# Fitting a nanobody to Rpo11

How can a protein cover exposed aromatic rings while satisfying the charged groups beside them? That is the problem at this site on Rpo11, a subunit of DNA-directed RNA polymerase, where burying hydrophobic surface risks stripping water from nearby aspartates, lysines and an arginine. Nothing here has been assayed: a model predicts every structure and every effect on binding.

Target sequence: MQIVEVIMMKINIIENTKGKLKLEVDTDLAFLNLINDYLWRIKDVDIAAFTRKHPYIATPEIMVKSRNPKKSLLNAVKKIKLDVTSLKKQAERDLAE

Starting nanobody: QVQLVESGGGLAQAGGSLRLSCAASGRPLSGFSVAWFRQPPGKEREFVAAGNPSGDSTYYADSVKGRFTISRDNAKNTVYLQMNSLKPEDTAVYYCAAYEKGSDSSGPGSIYWGQGTQVTVSS

Backbone model:
Amino acid sequence: MQIVEVIMMKINIIENTKGKLKLEVDTDLAFLNLINDYLWRIKDVDIAAFTRKHPYIATPEIMVKSRNPKKSLLNAVKKIKLDVTSLKKQAERDLAE
Amino acid sequence: QVQLVESGGGLAQAGGSLRLSCAASGRPLSGFSVAWFRQPPGKEREFVAAGNPSGDSTYYADSVKGRFTISRDNAKNTVYLQMNSLKPEDTAVYYCAAYEKGSDSSGPGSIYWGQGTQVTVSS
């Protein structure tokens, strides 16, 4: 089992085959919904989905189908980071006295 | 730009079938990926099914695989969800979504949501 630790979550690879990546991601479903929405808007992403086998206990899973699913996921995360940074800068301007 | 209206929900008996429709207006869905989500009572919205623009790549949540089928009719600008072998746990508000891809020149893609249709499955 490979664990890649990110600031607020842990990731385990469930499936990594040609054109398909499925991960367990230890985070809340709202954040997975956000990642999923960004993935669907990436040009080469064919399908993006997330599920949870057991609503109270199981770690949520995210699945990506594309020519290069790892790159697709990283691109989606990169776009999230850019939008959050942009929001922070806008808030700093608009909320300044 | 794109308006989505779901229909075909209602009351069904366990083991029965329903077919949901998601009619789009404003722009053709032929270039969009499409998906169905559902929100059970007291739970978060969850993925049900998705299809790419051509319809030759689909994916289903494990809980509905083999029972539900997503399809589309681009001539009618409509997405369908055929729900067979219904179970009480399929009770939810069902939403359709359409995804427009982004590009470097046109900016980020767009997501369009319908307002939902209620499906209730009694035991």

Numbering runs sequentially along each chain, without an antibody scheme. Each variant mutates the baseline, the best nanobody so far.

## 1. P108I and I111S

In the binder's CDR3 loop, Pro108 has no steady contact, while Ile111 rests against target Asp37 and Arg41. What do P108I and I111S do together?

Predicted binding is improved, and both mutations enter the baseline. Ile108 lies against target Tyr38, Arg41 and Lys79, and Ser111 hydrogen-bonds to Asp37. Hydrophobic bulk probably suits the ring and long side chains, and a hydroxyl the carboxylate, but neither mutation can be credited alone.

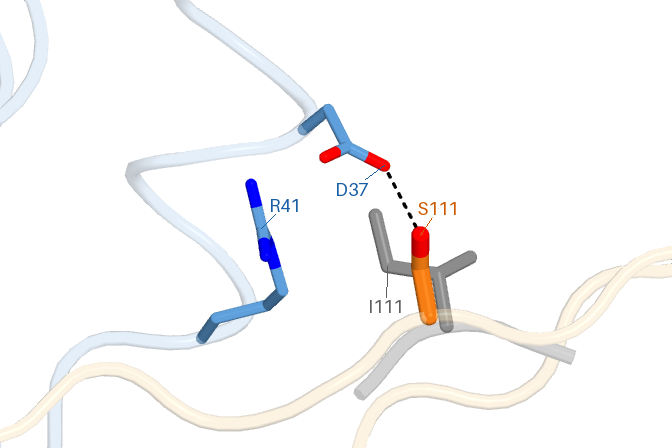
I111S beside target Asp37 and Arg41, with the old side chain gray, the new one orange and target residues blue. Here and below, any dashes link polar atoms that lie close in one sampled model; only those that persist from model to model count as bonds in the text.

## 2. A50P and S105R

Ala50 in CDR2 touches target Trp40, and Ser105 in CDR3 grazes target Asn75. How do A50P and S105R fare?

The variant is predicted to bind worse. Pro50 meets target Ile47 instead, Arg105 finds no lasting partner, and binder Asn52 and Ser57 lose their hydrogen bonds to target Asp46. Proline may distort the start of CDR2.

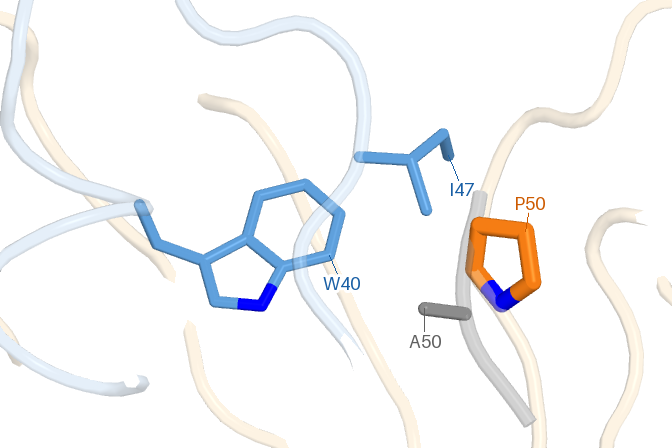
A50P with target Trp40 and Ile47.

## 3. G109P and S110E

CDR3's Gly109 bonds backbone to backbone with target Arg41, which neighboring Ser110 only brushes. What follows from G109P and S110E?

The modelled interface deteriorates. Pro109 retains a hydrogen bond to Arg41 but loses the backbone pairing, plausibly because proline lacks an amide hydrogen. Glu110 forms no salt bridge, and binder Ile108 leaves target Tyr38.

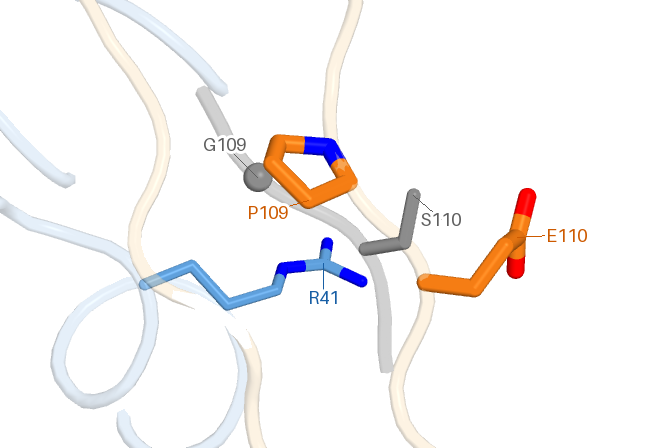
G109P and S110E near target Arg41.

## 4. S57E and Y99W

Ser57 in CDR2 hydrogen-bonds to target Asp46, while Tyr99 in CDR3 sits against target Asp37 and Trp40. What is the effect of S57E with Y99W?

The pair is expected to reduce affinity. Glu57 touches target Ile47 and forms a salt bridge with target Lys65; Trp99 bonds to Asp37 and contacts target Trp40 and Arg41. Losses elsewhere may outweigh these gains, including binder Phe37 against target Phe50 and binder Asn52's bond to Asp46.

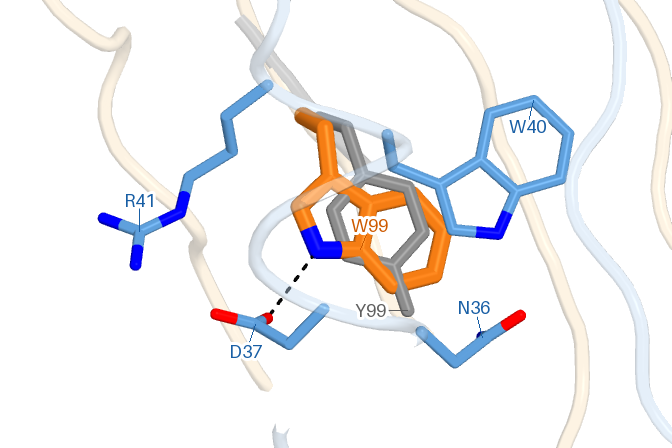
Y99W among target Asn36, Asp37, Trp40 and Arg41.

## 5. N52D

Asn52 in CDR2 touches and hydrogen-bonds to target Asp46. Does N52D, which preserves its shape, matter?

It does, and the predicted effect is negative. Asp52 holds no stable contact, and binder Ser57 also releases Asp46. Replacing a hydrogen-bond donor with a carboxylate probably sets like charges against each other.

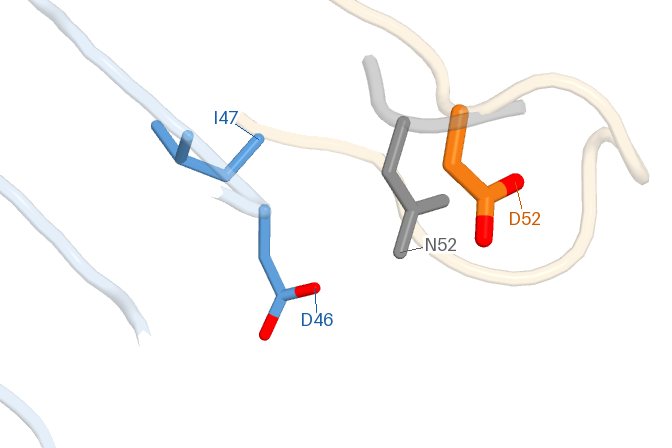
N52D beside target Asp46 and Ile47.

## 6. N52Y and E100I

Binder Asn52 bonds to target Asp46, whereas CDR3's Glu100 scarcely reaches target Arg41. What happens with N52Y and E100I?

Predicted binding is greatly reduced. Tyr52 leans on target Trp40 and Asp46 without the hydrogen bond, binder Ser57 loses its bond too, and Ile100 remains peripheral. The ring may be too bulky here, though E100I could contribute.

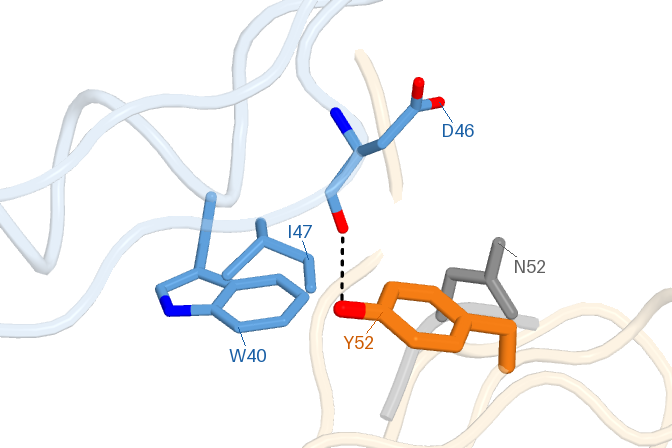
N52Y with target Trp40, Asp46 and Ile47.

## 7. Y99N and S111N

Binder Tyr99 covers target Asp37 and Trp40, and binder Ser111 bonds to that same aspartate. How does the site respond to Y99N and S111N?

This variant is predicted to bind worse. Asn99 keeps only Trp40, while Asn111 bonds to Asp37 and touches target Arg41. Framework contacts with target Phe50 and Leu29 disappear, suggesting that the binder sits differently.

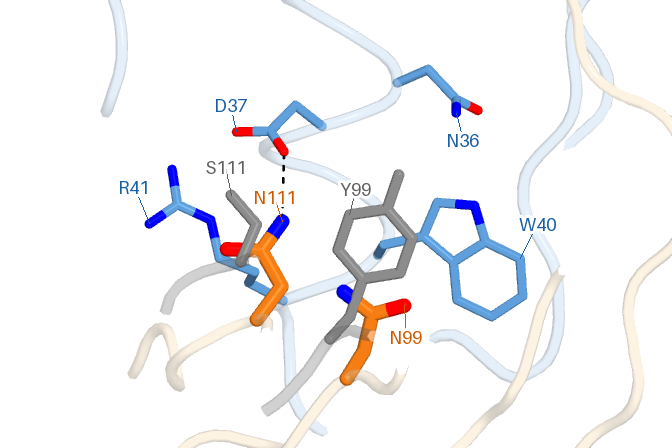
Y99N and S111N facing target Asn36, Asp37, Trp40 and Arg41.

## 8. Y99M

What if Y99M alone replaces the binder's ring against target Asp37 and Trp40 with a flexible hydrophobic chain?

The mutation is expected to reduce affinity. Met99 reaches Trp40 but not Asp37, and binder Ser111 loses its bond to that aspartate. Tyrosine seems both to fill the space and to support the neighboring polar contact.

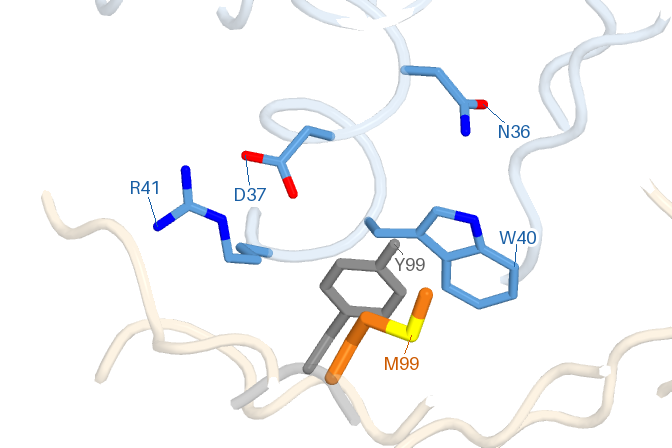
Y99M near target Asn36, Asp37, Trp40 and Arg41.

## 9. T58R and Y59T

In CDR2, Thr58 skims target Ile47, while Tyr59 lies across target Ile47, Ala49 and Met63 and bonds to target Lys22. What do T58R and Y59T bring?

Their predicted effect is negative. Arg58 stays marginal, and Thr59 keeps Ile47 and Met63 but loses Ala49 and Lys22. Threonine is probably too short to span these strands.

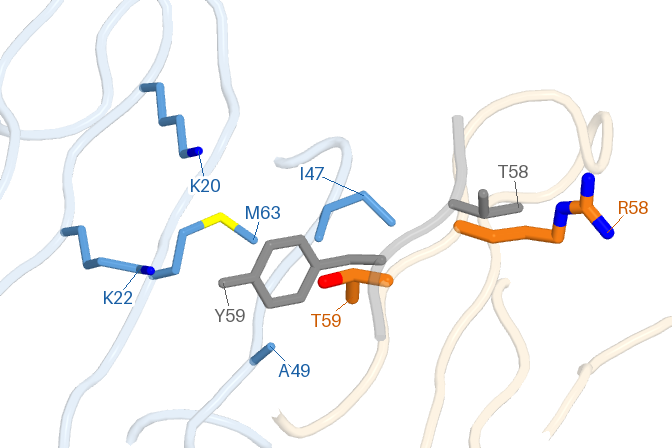
Y59T and T58R with target Lys20, Lys22, Ile47, Ala49 and Met63.

## 10. Y99M and S111Y

Binder Tyr99 contacts target Asp37 and Trp40, close to Ser111's bond with Asp37. What if Y99M and S111Y relocate the ring within CDR3?

Predicted binding is reduced. Met99 touches Trp40, while Tyr111 bonds to Asp37 and spreads over target Asp37, Trp40 and Arg41. Binder Phe37 loses target Phe50. The added ring apparently cannot substitute for the one removed.

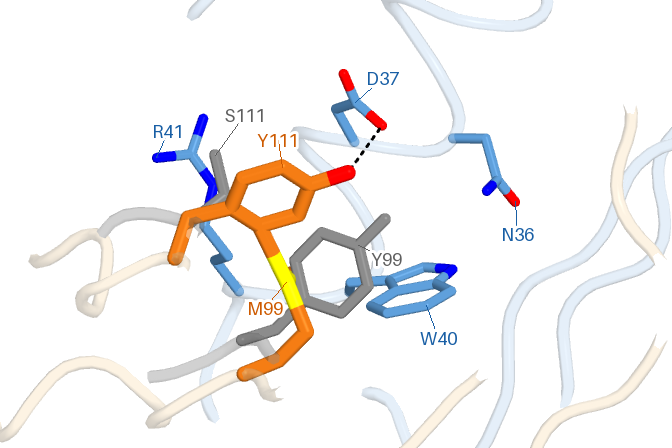
Y99M and S111Y beside target Asn36, Asp37, Trp40 and Arg41.

## 11. K101G

Lys101 in CDR3 hydrogen-bonds to the backbone of target Trp40 and Val45 and lies against target Lys43. What comes of removing its side chain with K101G?

The modelled interface improves, and K101G joins the baseline. Gly101 only brushes target residues 40 to 43, but framework Arg45 now bonds to target Asn33, and framework Asp62 forms a salt bridge with target Lys53. Removing a long cation from beside the target's Arg41 and Lys43 may let the whole binder settle.

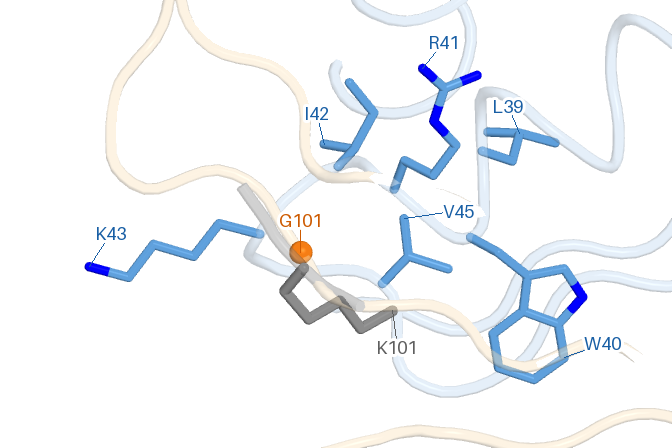
K101G with target Leu39, Trp40, Arg41, Ile42, Lys43 and Val45.

## 12. Y99R and E100L

Binder Tyr99 rests on target Asp37 and Trp40, and Glu100 lightly touches target Trp40 and Arg41. How do Y99R and E100L compare?

The variant is predicted to bind far worse. It cannot be placed reliably on the target, so no contacts are available to explain the result.

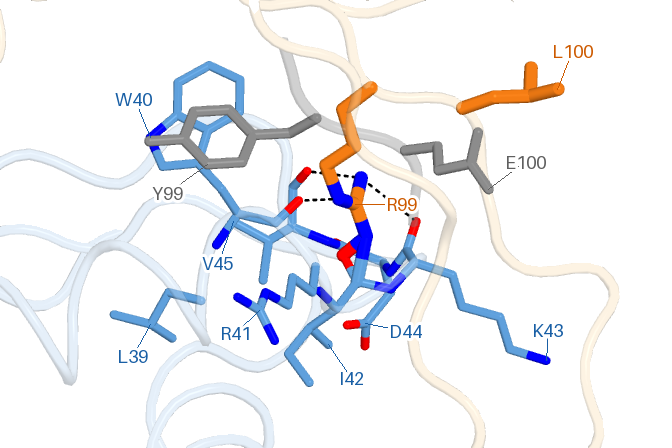
Y99R and E100L with target residues Leu39 through Val45.

## 13. S110D

Ser110 in CDR3 grazes target Arg41. What does a negative charge do here, through S110D?

The predicted effect is negative. Asp110 still only grazes Arg41, and the framework links to target Asn33 and Lys53 vanish. Local contacts do not explain these distant losses.

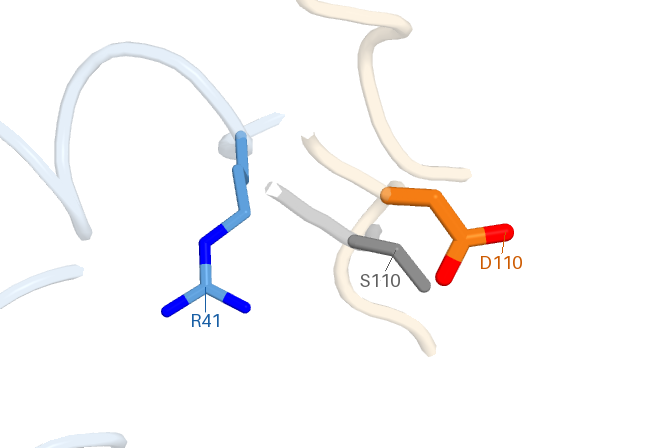
S110D near target Arg41.

## 14. N52D and G101L

Binder Asn52 bonds to target Asp46, and Gly101 skirts target residues 40 to 43. What results from N52D with G101L?

The modelled interface deteriorates sharply. Asp52 disengages, binder Ser57 loses Asp46, and Leu101 adds no firm packing. Charge repulsion probably recurs; leucine may add to the cost, but the baseline has changed since N52D was tried alone.

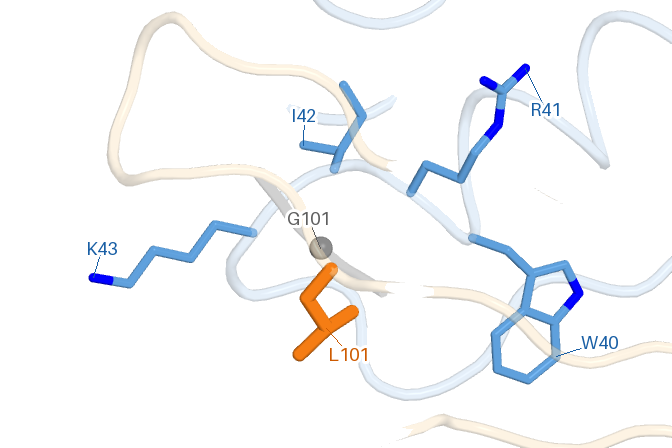
G101L beside target Trp40, Arg41, Ile42 and Lys43.

## 15. S57M

Binder Ser57 hydrogen-bonds to target Asp46. How does the longer, nonpolar side chain of S57M fare?

It is expected to reduce affinity greatly, and no dependable bound arrangement emerges. A long side chain may fit poorly here, which would also agree with the variant containing S57E.

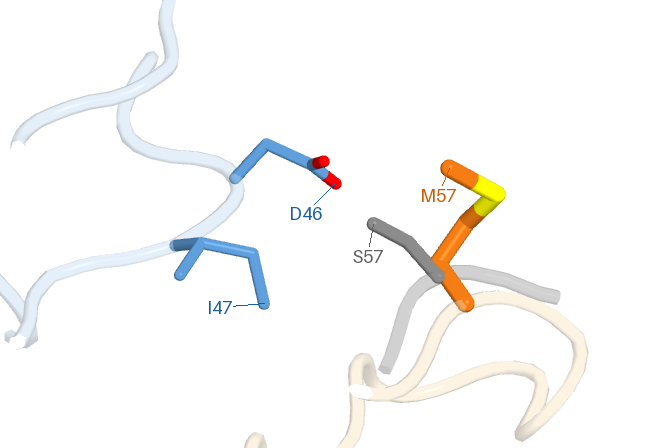
S57M laid onto the baseline's pose, with target Asp46 and Ile47.

## 16. S33F and G109R

Ser33 in CDR1 touches target Trp40, and binder Gly109 holds target Arg41 through its backbone. What happens when S33F and G109R enlarge both?

Predicted binding is strongly reduced. Phe33 contacts target Trp40 and Asp46, while Arg109 keeps the backbone pairing and bonds to the main chain of target Trp40, Ile42, Lys43 and Val45. However, binder Asn52 loses its bond to Asp46, and framework packing thins. The extra bulk may displace established contacts.

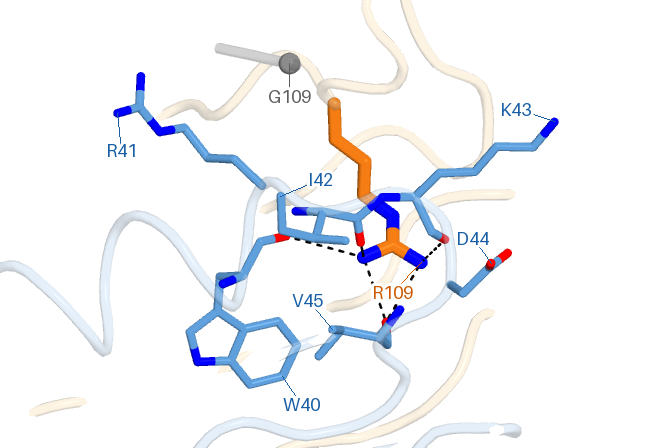
G109R with target residues Trp40 through Val45.

## 17. I108E and G109D

Binder Ile108 nestles against target Tyr38, Arg41 and Lys79, and Gly109 bonds to that arginine. How does this basic patch receive I108E and G109D?

The predicted effect is strongly negative, with no trustworthy placement of the binder. Opposite charge may be a poor replacement for hydrophobic packing and a flexible backbone, though contacts cannot confirm this.

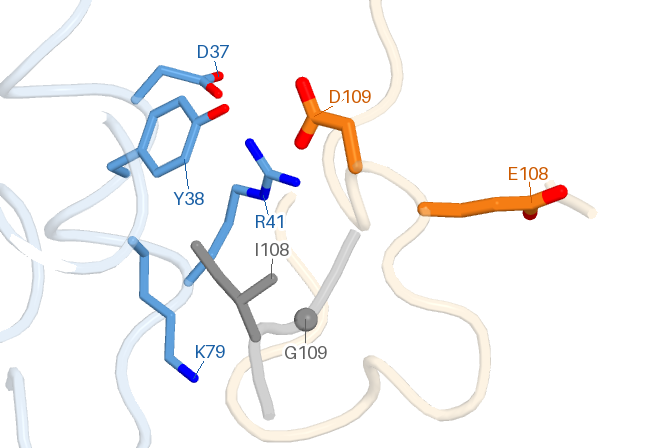
I108E and G109D laid onto the baseline's pose, with target Asp37, Tyr38, Arg41 and Lys79.

## 18. S105G and G109S

Binder Ser105 now has no regular partner, while Gly109 pairs with the backbone of target Arg41. What if S105G and G109S swap them?

The variant is predicted to bind far worse. Gly105 skims target Lys79, Ser109 loses the hydrogen bonds to Arg41, and binder Tyr99 leaves target Asp37. Position 109 may need glycine's small size or flexibility, although it is never mutated alone.

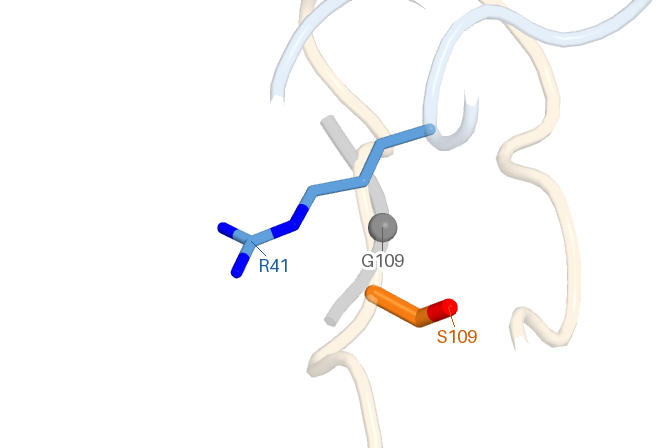
G109S beside target Arg41.

## 19. S33A and G107S

Binder Ser33 rests against target Trp40, and CDR3's Gly107 has no persistent contact. What do S33A and G107S do?

The pair is expected to enhance affinity and enters the baseline. Ala33 keeps Trp40, and Ser107 brushes target Arg41. Binder Asn52 and Pro53 gain packing against target Ile47 and Asp46 respectively, although binder Ser57 loses its hydrogen bond. A methyl may suit the indole better than a hydroxyl does, but either mutation could be responsible.

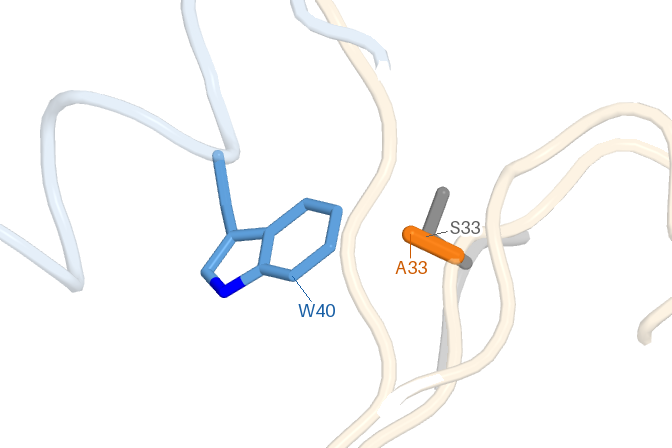
S33A beside target Trp40.

## What this target wants

Variant 19 is the best design overall. It carries S33A, K101G, G107S, P108I and I111S, has a confidently modelled interface, and is predicted to bind far better than the start.

Final nanobody: QVQLVESGGGLAQAGGSLRLSCAASGRPLSGFAVAWFRQPPGKEREFVAAGNPSGDSTYYADSVKGRFTISRDNAKNTVYLQMNSLKPEDTAVYYCAAYEGGSDSSSIGSSYWGQGTQVTVSS

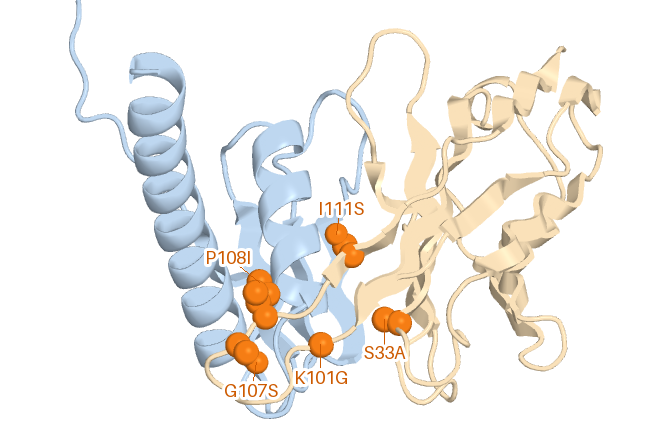
The final complex, with the target pale blue, the binder pale orange and side chains that differ from the start as orange spheres.

Around the target helix bearing Asp37, Tyr38, Trp40 and Arg41, the predictions favor a binder with tyrosine at 99, hydrophobic isoleucine at 108, a small hydrogen-bond donor at 111 and glycine at 109. Binder Gly102 and Gly109 both pair with the backbone of Arg41. Small residues are preferred at binder positions 33 and 101.

On the target's strands, they favor neutral Asn52 against target Asp46, a short side chain at 57, and Tyr59 across target Ile47, Ala49 and Met63. The framework extends the interface, with Phe37 and Phe47 on target Phe50, Arg45 on target Asn33 and Asp62 on target Lys53.

The predictions disfavor aspartate at binder positions 52 and 110, methionine at 57, and every tested variant that replaces Tyr99 or Gly109. They also caution against bulk that gains local contacts at the expense of those elsewhere.